# A nanobody against a Halanaerobium DUF86 protein

A methionine, its flexible nonpolar side chain set on a helix among glutamates and a lysine, marks this site on the DUF86 domain-containing protein from Halanaerobium. Every structure and outcome here reflects a model's prediction of the interface, and none comes from an experiment.

Target sequence: MVDAEVVRNKLEHLEEYINDLEEYQDLSLERLAGDKVLFRYLERTIHLAVDSVLNIGSHIISDERLGNPKVNSEIIEILAENHIIKENVESYIKMAKFRNVIVHDYAEIDPEILLMIIKENVIDLKVIFRWYMEYID

Starting nanobody: EVQLVESGGGLVQPGRSLTLSCAASGFTVDNYIMGWYRQAPGKQRELVAAIGSRRTIYADSVKGRFTISRDNAKNSIYLQMNSLRPEDTALYYCARIDPWWGSDADYYWGQGTQVTVSS

Computed backbone of the complex, before any changes:
Amino acid sequence: MVDAEVVRNKLEHLEEYINDLEEYQDLSLERLAGDKVLFRYLERTIHLAVDSVLNIGSHIISDERLGNPKVNSEIIEILAENHIIKENVESYIKMAKFRNVIVHDYAEIDPEILLMIIKENVIDLKVIFRWYMEYID
Amino acid sequence: EVQLVESGGGLVQPGRSLTLSCAASGFTVDNYIMGWYRQAPGKQRELVAAIGSRRTIYADSVKGRFTISRDNAKNSIYLQMNSLRPEDTALYYCARIDPWWGSDADYYWGQGTQVTVSS
Repeated sequence: MVDAEVVRNKLEHLEEYINDLEEYQDLSLERLAGDKVLFRYLERTIHLAVDSVLNIGSHIISDERLGNPKVNSEIIEILAENHIIKENVESYIKMAKFRNVIVHDYAEIDPEILLMIIKENVIDLKVIFRWYMEYID
Repeated sequence: EVQLVESGGGLVQPGRSLTLSCAASGFTVDNYIMGWYRQAPGKQRELVAAIGSRRTIYADSVKGRFTISRDNAKNSIYLQMNSLRPEDTALYYCARIDPWWGSDADYYWGQGTQVTVSS
């Protein structure tokens, strides 16, 4: 049985990260590529948001005894098998794999890739935030 | 099998227009980020324009002159290139970009179509 108050507290941090990223939906490539402080802030904020999604998912899996994921993408698979992730599972698997690349490689993400993630993939964070909220209600 | 076939390149005078086309097969273009990249001789491949489900991105050098669009019925994307300049001369590639980028395997490229802008 998942403790809804614990999950709700974790969701508050995720919501902050999502809101921070959404402030930059109209960001230009020139501004992102030319402002190293902004680039690192947004890159870090995406890391924190993705980590939060995976941490909440892992917490639910553990508390509900839904499985034993060995890698981040298995968290997504278990959540999908249990109807917590309701659609677009391939995108969430790629999100989990993206987390591994940026943590372990030291290579900087190209500014156009970071911008594409901000403009097109932050919606995935909003949707799973809603699914997690629905799950604990 | 994923395939991307570019067409519409050619030799044009400065100030003229061209439309590039990219016909896709093996997937539905409106489910992915689609993009146009270009590579001039001796330079690295660079993004020209990209189109997602809700947003577009343009390189600053082409903003206001180039327009990316998508036709879901023809499973195709286009690049309308107006006010062409000699520095737009390049091999232009159509690309499919998977969500969250992921890895090198998440890009699918066509063969390219040459655009040459010369007087």

Numbering is sequential along each chain and follows no antibody scheme. The starting binder covers that methionine, target Met116, with Ile33, Leu47, Ile57 and Ile97. Its CDR2 hydrogen-bonds to target Glu120, while Trp100 of CDR3 lies among target residues including Met95, Phe98 and Ile117. Each trial alters the baseline, meaning the best design so far, and is compared with it.

## Trial 1: G52R

Binder Gly52 in CDR2, which only grazes target Glu120, becomes arginine. The calculation strongly disfavors the change, and it is dropped. The model can no longer place the binder with confidence. Arginine might seem a natural partner for glutamate, but there is probably no room for it here.

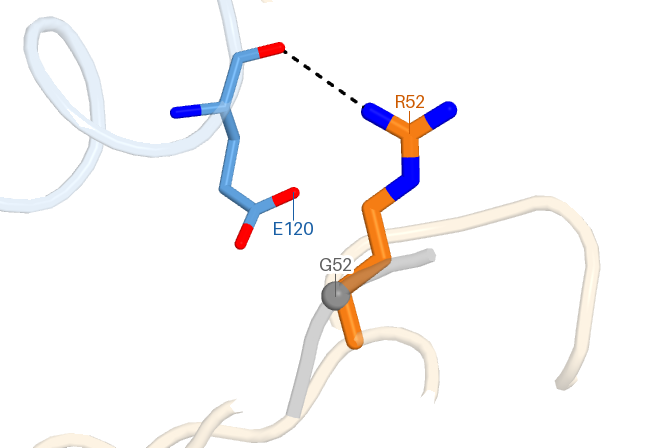
G52R beside target Glu120, with the old side chain in gray, the new one in orange and the target in blue. Dashes in these pictures mark polar contacts in a single prediction; the text follows the consensus of the predictions, so the two can differ.

## Trial 2: I57T

Threonine replaces CDR2 Ile57, which rests against target Leu115, Met116 and Lys119. By the model, binding is about as likely as before, so isoleucine stays. The smaller side chain only brushes Leu115 and Lys119. Binder Arg55 may compensate by reaching target Gln25 and hydrogen-bonding to the Lys119 backbone.

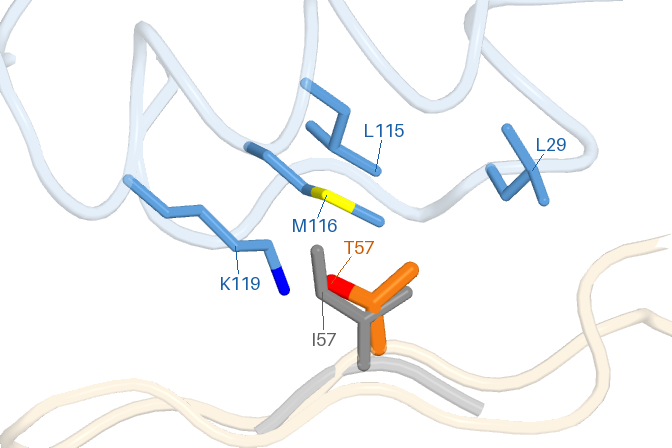
I57T with target Leu29, Leu115, Met116 and Lys119.

## Trial 3: G52H

Histidine takes the place of binder Gly52, at the edge of target Glu120. This variant is expected to be a much weaker binder and is set aside. No reliable pose emerges. Since a ring fares as poorly as a long charged chain, bulk is a plausible cause.

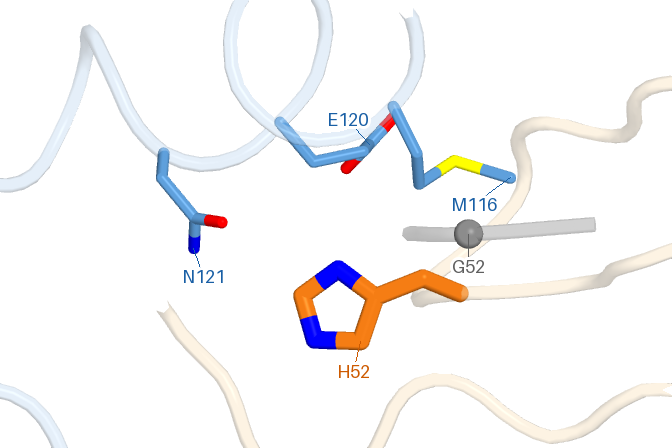
G52H with target Met116, Glu120 and Asn121.

## Trial 4: I33L

CDR1 Ile33, which lies against target Met116 and Glu120, becomes its isomer leucine. The model finds this design less likely to bind, and the baseline stands. The pose is too uncertain to read contacts from, though moving the branch point outward may spoil the fit.

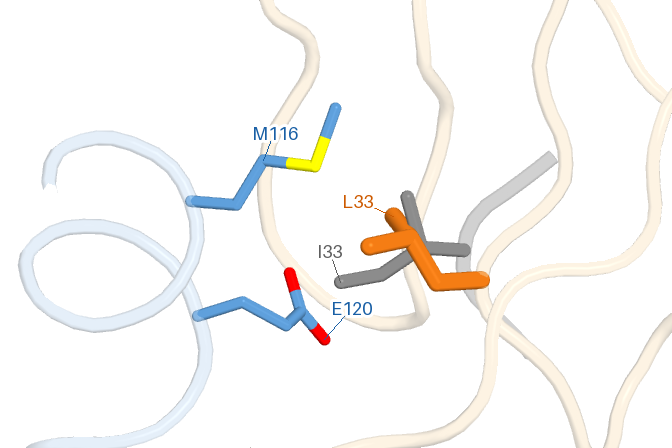
I33L with target Met116 and Glu120.

## Trial 5: R55M

CDR2 Arg55 leans on target Lys119 and makes a backbone hydrogen bond to Glu120. With methionine in its place, the design is expected to be a much stronger binder, and it becomes the baseline.

Binder Met55 spreads across target Met116, Lys119 and Glu120. It probably helps by removing a positive charge beside the lysine while covering the methionine and the carbon stems of the charged residues. Elsewhere, binder Asp60 gains a backbone hydrogen bond to target Glu30. The predicted gain comes even though binder Leu47 leaves target Glu112 and binder Trp100 loses its hydrogen bonds to target Asn121 and Asp124.

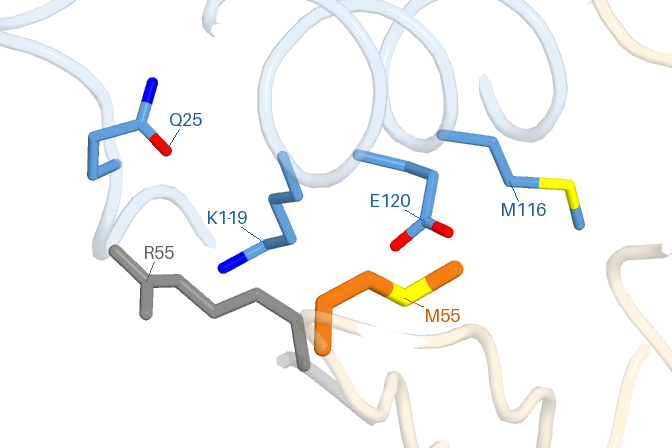
R55M with target Gln25, Met116, Lys119 and Glu120.

## Trial 6: D30S

CDR1 Asp30, which has no lasting contact with the target, becomes serine. The calculation is essentially indifferent, and the change is not kept. Serine finds no partner either, which suggests that the position lies outside the interface.

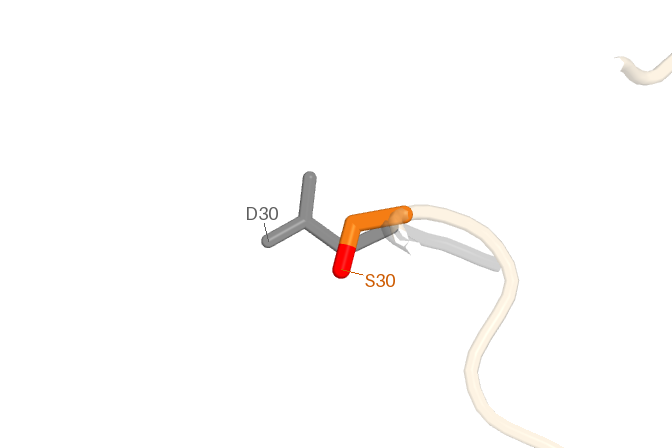
D30S, with no target residue near enough to draw.

## Trial 7: G52N

Asparagine replaces binder Gly52, which lightly touches target Glu120. Binding becomes far less likely by the model, so glycine remains. The complex again has no dependable pose. Even a modest neutral side chain may crowd this spot, or the loop may need a backbone shape that glycine adopts most easily.

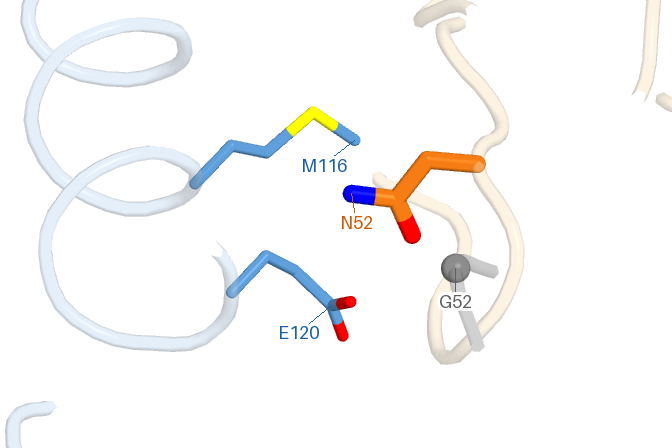
G52N with target Met116 and Glu120.

## Trial 8: T56I, W101L and S103G

CDR2 Thr56 becomes isoleucine, while CDR3 Trp101 and Ser103 become leucine and glycine. In the baseline, Thr56 skims target Lys119, Trp101 skims target Lys94 and Lys97, and Ser103 has no consistent contact. The calculation favors the combination, and all three changes carry forward.

Binder Leu101 just reaches target Lys94 and Val101, and binder Ile56 and Gly103 hold no steady contacts. Binder Tyr107, however, gains a hydrogen bond to target Asp110. CDR3 may be settling differently, but no single change can be credited.

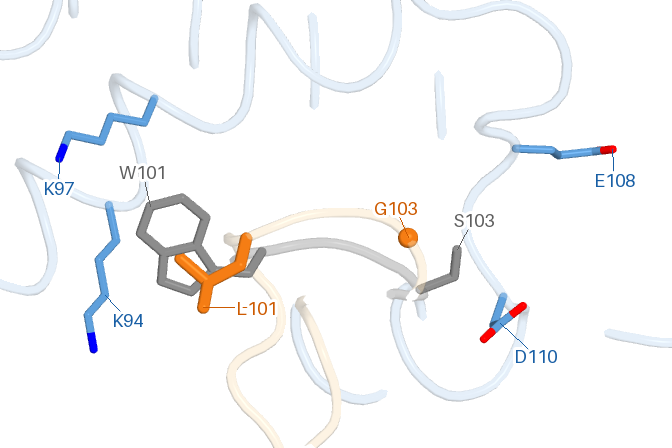
W101L and S103G with target Lys94, Lys97, Glu108 and Asp110.

## Trial 9: Y32F, A50V and M55G

This trial puts phenylalanine at CDR1 Tyr32, valine at CDR2 Ala50 and glycine at CDR2 Met55. Tyr32 grazes target Lys94, Ala50 grazes target Met116, and Met55 covers target Met116, Lys119 and Glu120. The result is expected to be a weaker binder and is discarded.

Binder Val50 now presses on target Met116, but binder Leu47 and Ile97 come off it, and Gly55 offers only a backbone hydrogen bond to target Glu120. Poorer coverage of Met116 could explain the decline, although the changes are not separated here.

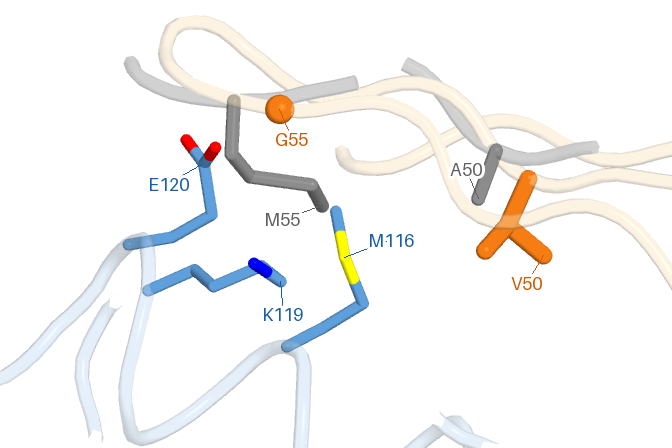
M55G and A50V with target Met116, Lys119 and Glu120.

## Trial 10: D104E

CDR3 Asp104, with no regular partner on the target, is lengthened to glutamate. Predicted binding is about the same, and aspartate stays. The longer side chain keeps the charge and still makes no stable contact.

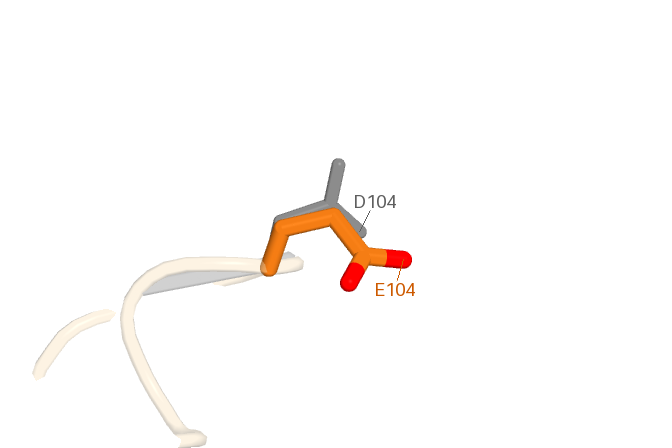
D104E, with no target residue within drawing range.

## Trial 11: D106A

Alanine replaces CDR3 Asp106, which formed a salt bridge with target Lys94 at the start but now rests on target Ile113. The model rates this design more likely to bind, making it the new baseline.

Ala106 itself hardly meets Ile113, and the new contacts appear along the loop. Binder Pro99 reaches target Met116, binder Leu101 settles on target Lys94, and binder Trp100 regains its hydrogen bond to target Asp124. Binder Met55 and Ile57 meanwhile slip off Met116. Removing a charge from beside a nonpolar side chain may let CDR3 sit more comfortably.

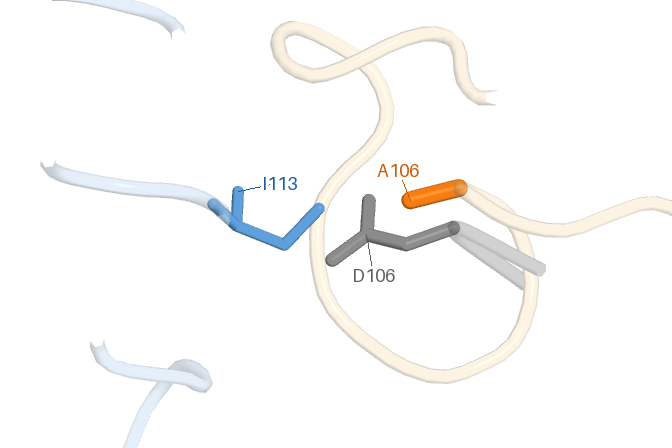
D106A with target Ile113.

## Trial 12: P99M

CDR3 Pro99, seated on target Met116 and Ile117, becomes methionine. The change is heavily disfavored by the calculation, and proline is retained.

Methionine keeps those contacts and adds target Glu120 and Asn121. Next door, though, binder Trp100 loses its contact with target Ile46 and its hydrogen bond to Asp124, and binder Tyr37 no longer lies against target Glu112. Proline's rigid ring probably positions the tryptophan, a role that extra contacts do not seem to replace.

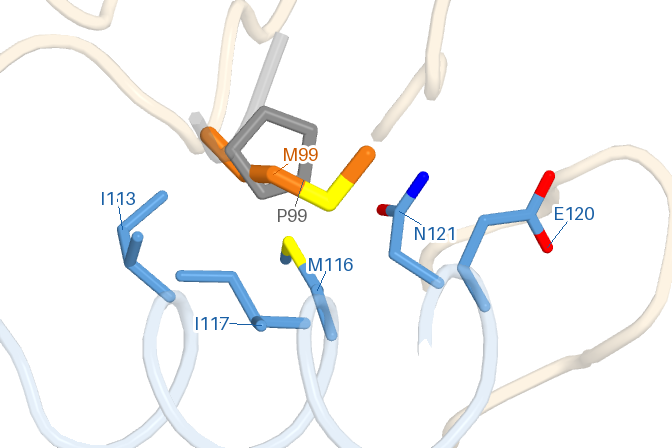
P99M with target Ile113, Met116, Ile117, Glu120 and Asn121.

## Trial 13: Y32F

Binder Tyr32, in faint contact with target Lys94, loses its hydroxyl to become phenylalanine. The design is about as likely to bind, by the model, and the baseline holds. Phe32 has no persistent contact. This points to the other changes as the source of the decline in trial 9, though the baseline has since moved.

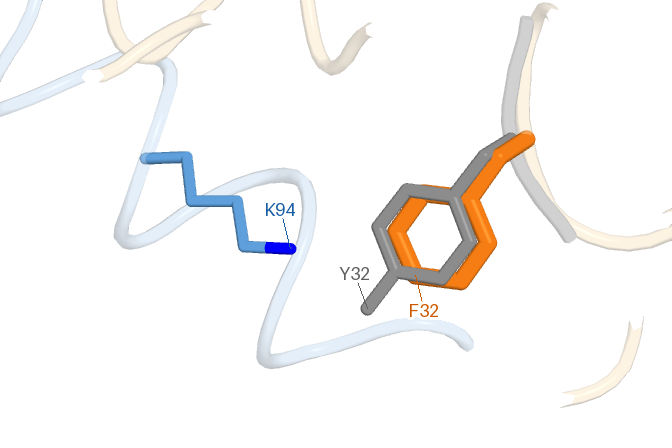
Y32F with target Lys94.

## Trial 14: S53N

CDR2 Ser53, whose backbone hydrogen-bonds to target Glu120, becomes asparagine. The calculation has no clear preference, so serine stays. The bond survives, as suits an interaction that needs no side chain. A salt bridge also appears between binder Lys63 and target Glu30, without evident benefit.

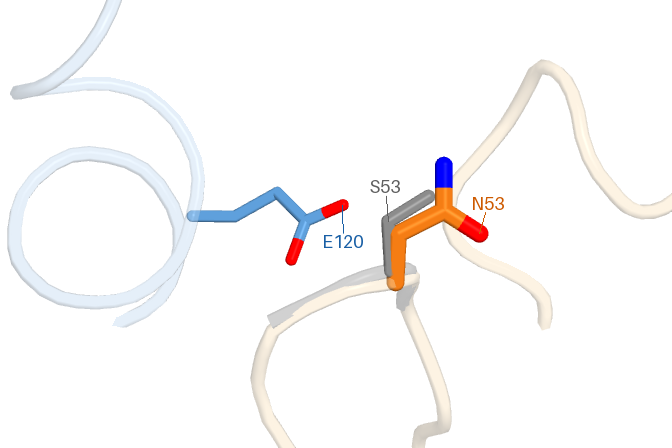
S53N with target Glu120.

## Trial 15: D30S

Serine replaces binder Asp30 on the current baseline, where the aspartate still has no steady partner. The variant is expected to be neither stronger nor weaker as a binder and is not adopted. As in trial 6, serine does not engage the target.

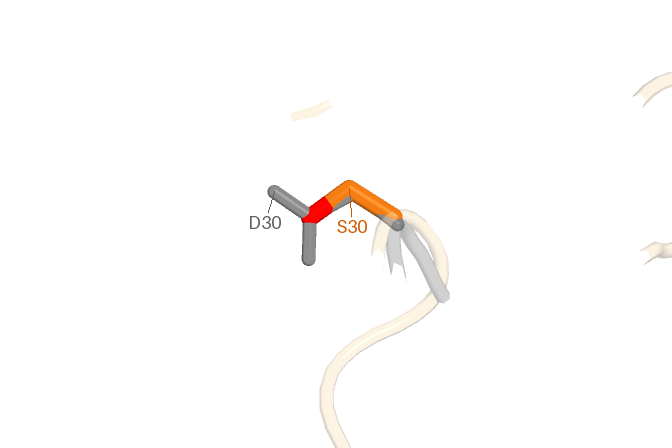
D30S, with no target residue close enough to show.

## Trial 16: I33V

Binder Ile33, against target Met116 and Glu120, is shortened to valine. The modelled likelihood of binding is little changed, and isoleucine remains. Valine holds the same contacts, and binder Met55 returns to Met116. Valine and isoleucine both branch next to the backbone, unlike leucine, so shape may matter more here than size.

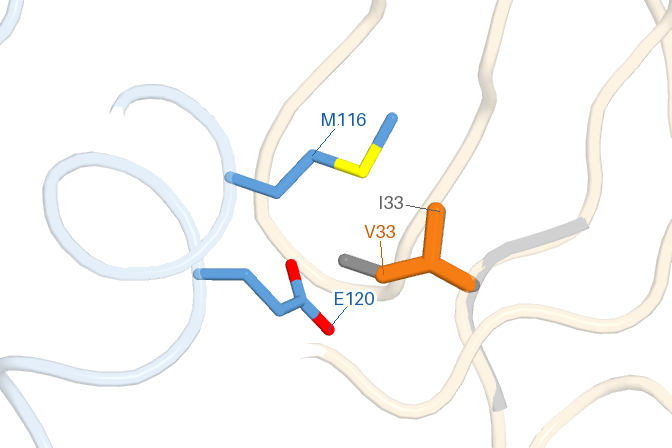
I33V with target Met116 and Glu120.

## Trial 17: I57R

Arginine replaces binder Ile57, which now sits on target Leu115 and Lys119. A weaker binder is expected, and the change is dropped.

Arg57 lies against target Leu29 and forms a salt bridge with Glu112. In the framework, binder Tyr37 loses its hydrogen bond and packing with that glutamate, and binder Asp60 loses its packing with target Glu30. Since threonine is tolerated on an earlier baseline, the likely problem is a long charged side chain displacing existing contacts.

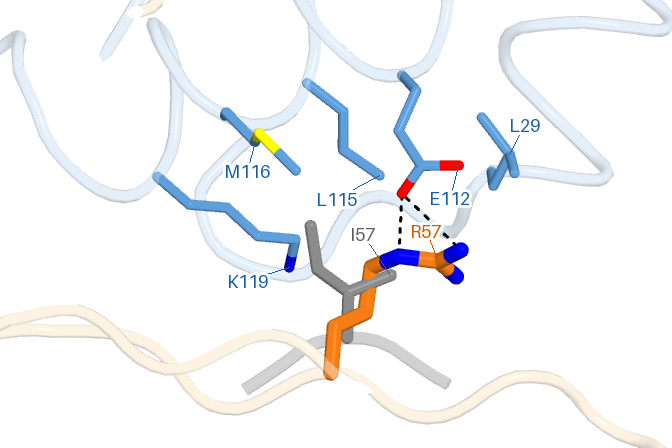
I57R with target Leu29, Glu112, Leu115, Met116 and Lys119.

## Trial 18: Y32L, I33F and W100I

Binder Tyr32 becomes leucine, Ile33 phenylalanine and Trp100 isoleucine. Tyr32 brushes target Lys94, and Ile33 meets target Met116 and Glu120. Trp100 fills a pocket of target Ile46, Val50, Lys94, Met95, Phe98, Ile117 and Asn121, and hydrogen-bonds to Asp124. By the model, this variant is far less likely to bind, and it is not kept.

Leu32 and Phe33 retain their predecessors' contacts, but Ile100 touches only target Lys94. Binder Asp98 loses its salt bridge to that lysine, while binder Arg54 gains one to target Asp124. The vacated pocket is a plausible cause, but no variant isolates it.

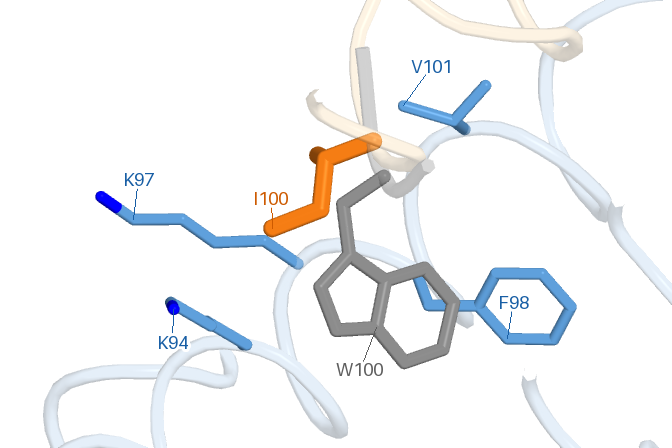
W100I with target Lys94, Lys97, Phe98 and Val101, the old binder laid onto the new pose.

## The best design and what the target wants

The best design comes from trial 11 and carries R55M, T56I, W101L, S103G and D106A. It is expected to be a much stronger binder than the start, and its interface is predicted with confidence.

Final nanobody: EVQLVESGGGLVQPGRSLTLSCAASGFTVDNYIMGWYRQAPGKQRELVAAIGSRMIIYADSVKGRFTISRDNAKNSIYLQMNSLRPEDTALYYCARIDPWLGGDAAYYWGQGTQVTVSS

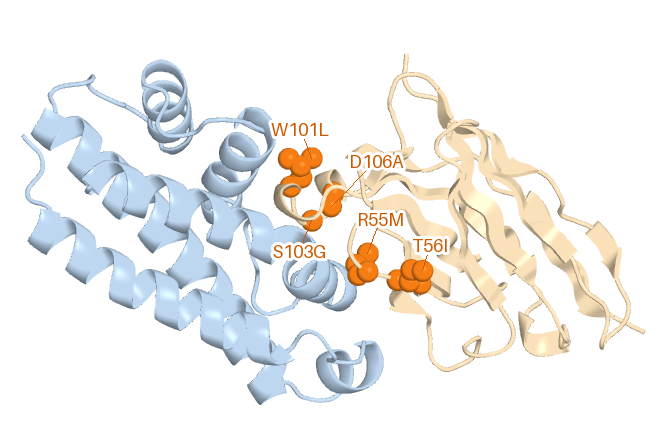
The final complex, with the target in pale blue, the binder in pale orange and side chains that differ from the start as orange spheres.

The predictions favor tryptophan at binder position 100, filling the pocket around target Met95, Phe98 and Ile117, with proline before it. Along the target helix bearing Met116, they favor nonpolar cover: isoleucine or valine at binder position 33, methionine at 55 and a compact uncharged residue at 57. Binder Leu47 and Ile97 complete that cover, though neither is varied. The model also prefers glycine at binder position 52 and alanine over aspartate at 106.

Polar contacts surround this core. The CDR2 backbone bonds to target Glu120, binder Asp98 pairs with target Lys94, and binder Tyr37 and Tyr107 bond to target Glu112, with Tyr107 also reaching target Asp110. The single changes tried at binder positions 30, 32, 53 and 104 make little predicted difference. The calculation argues against adding a side chain at 52, placing leucine at 33 or arginine at 55 or 57, and trading the Pro99 and Trp100 arrangement for contacts elsewhere.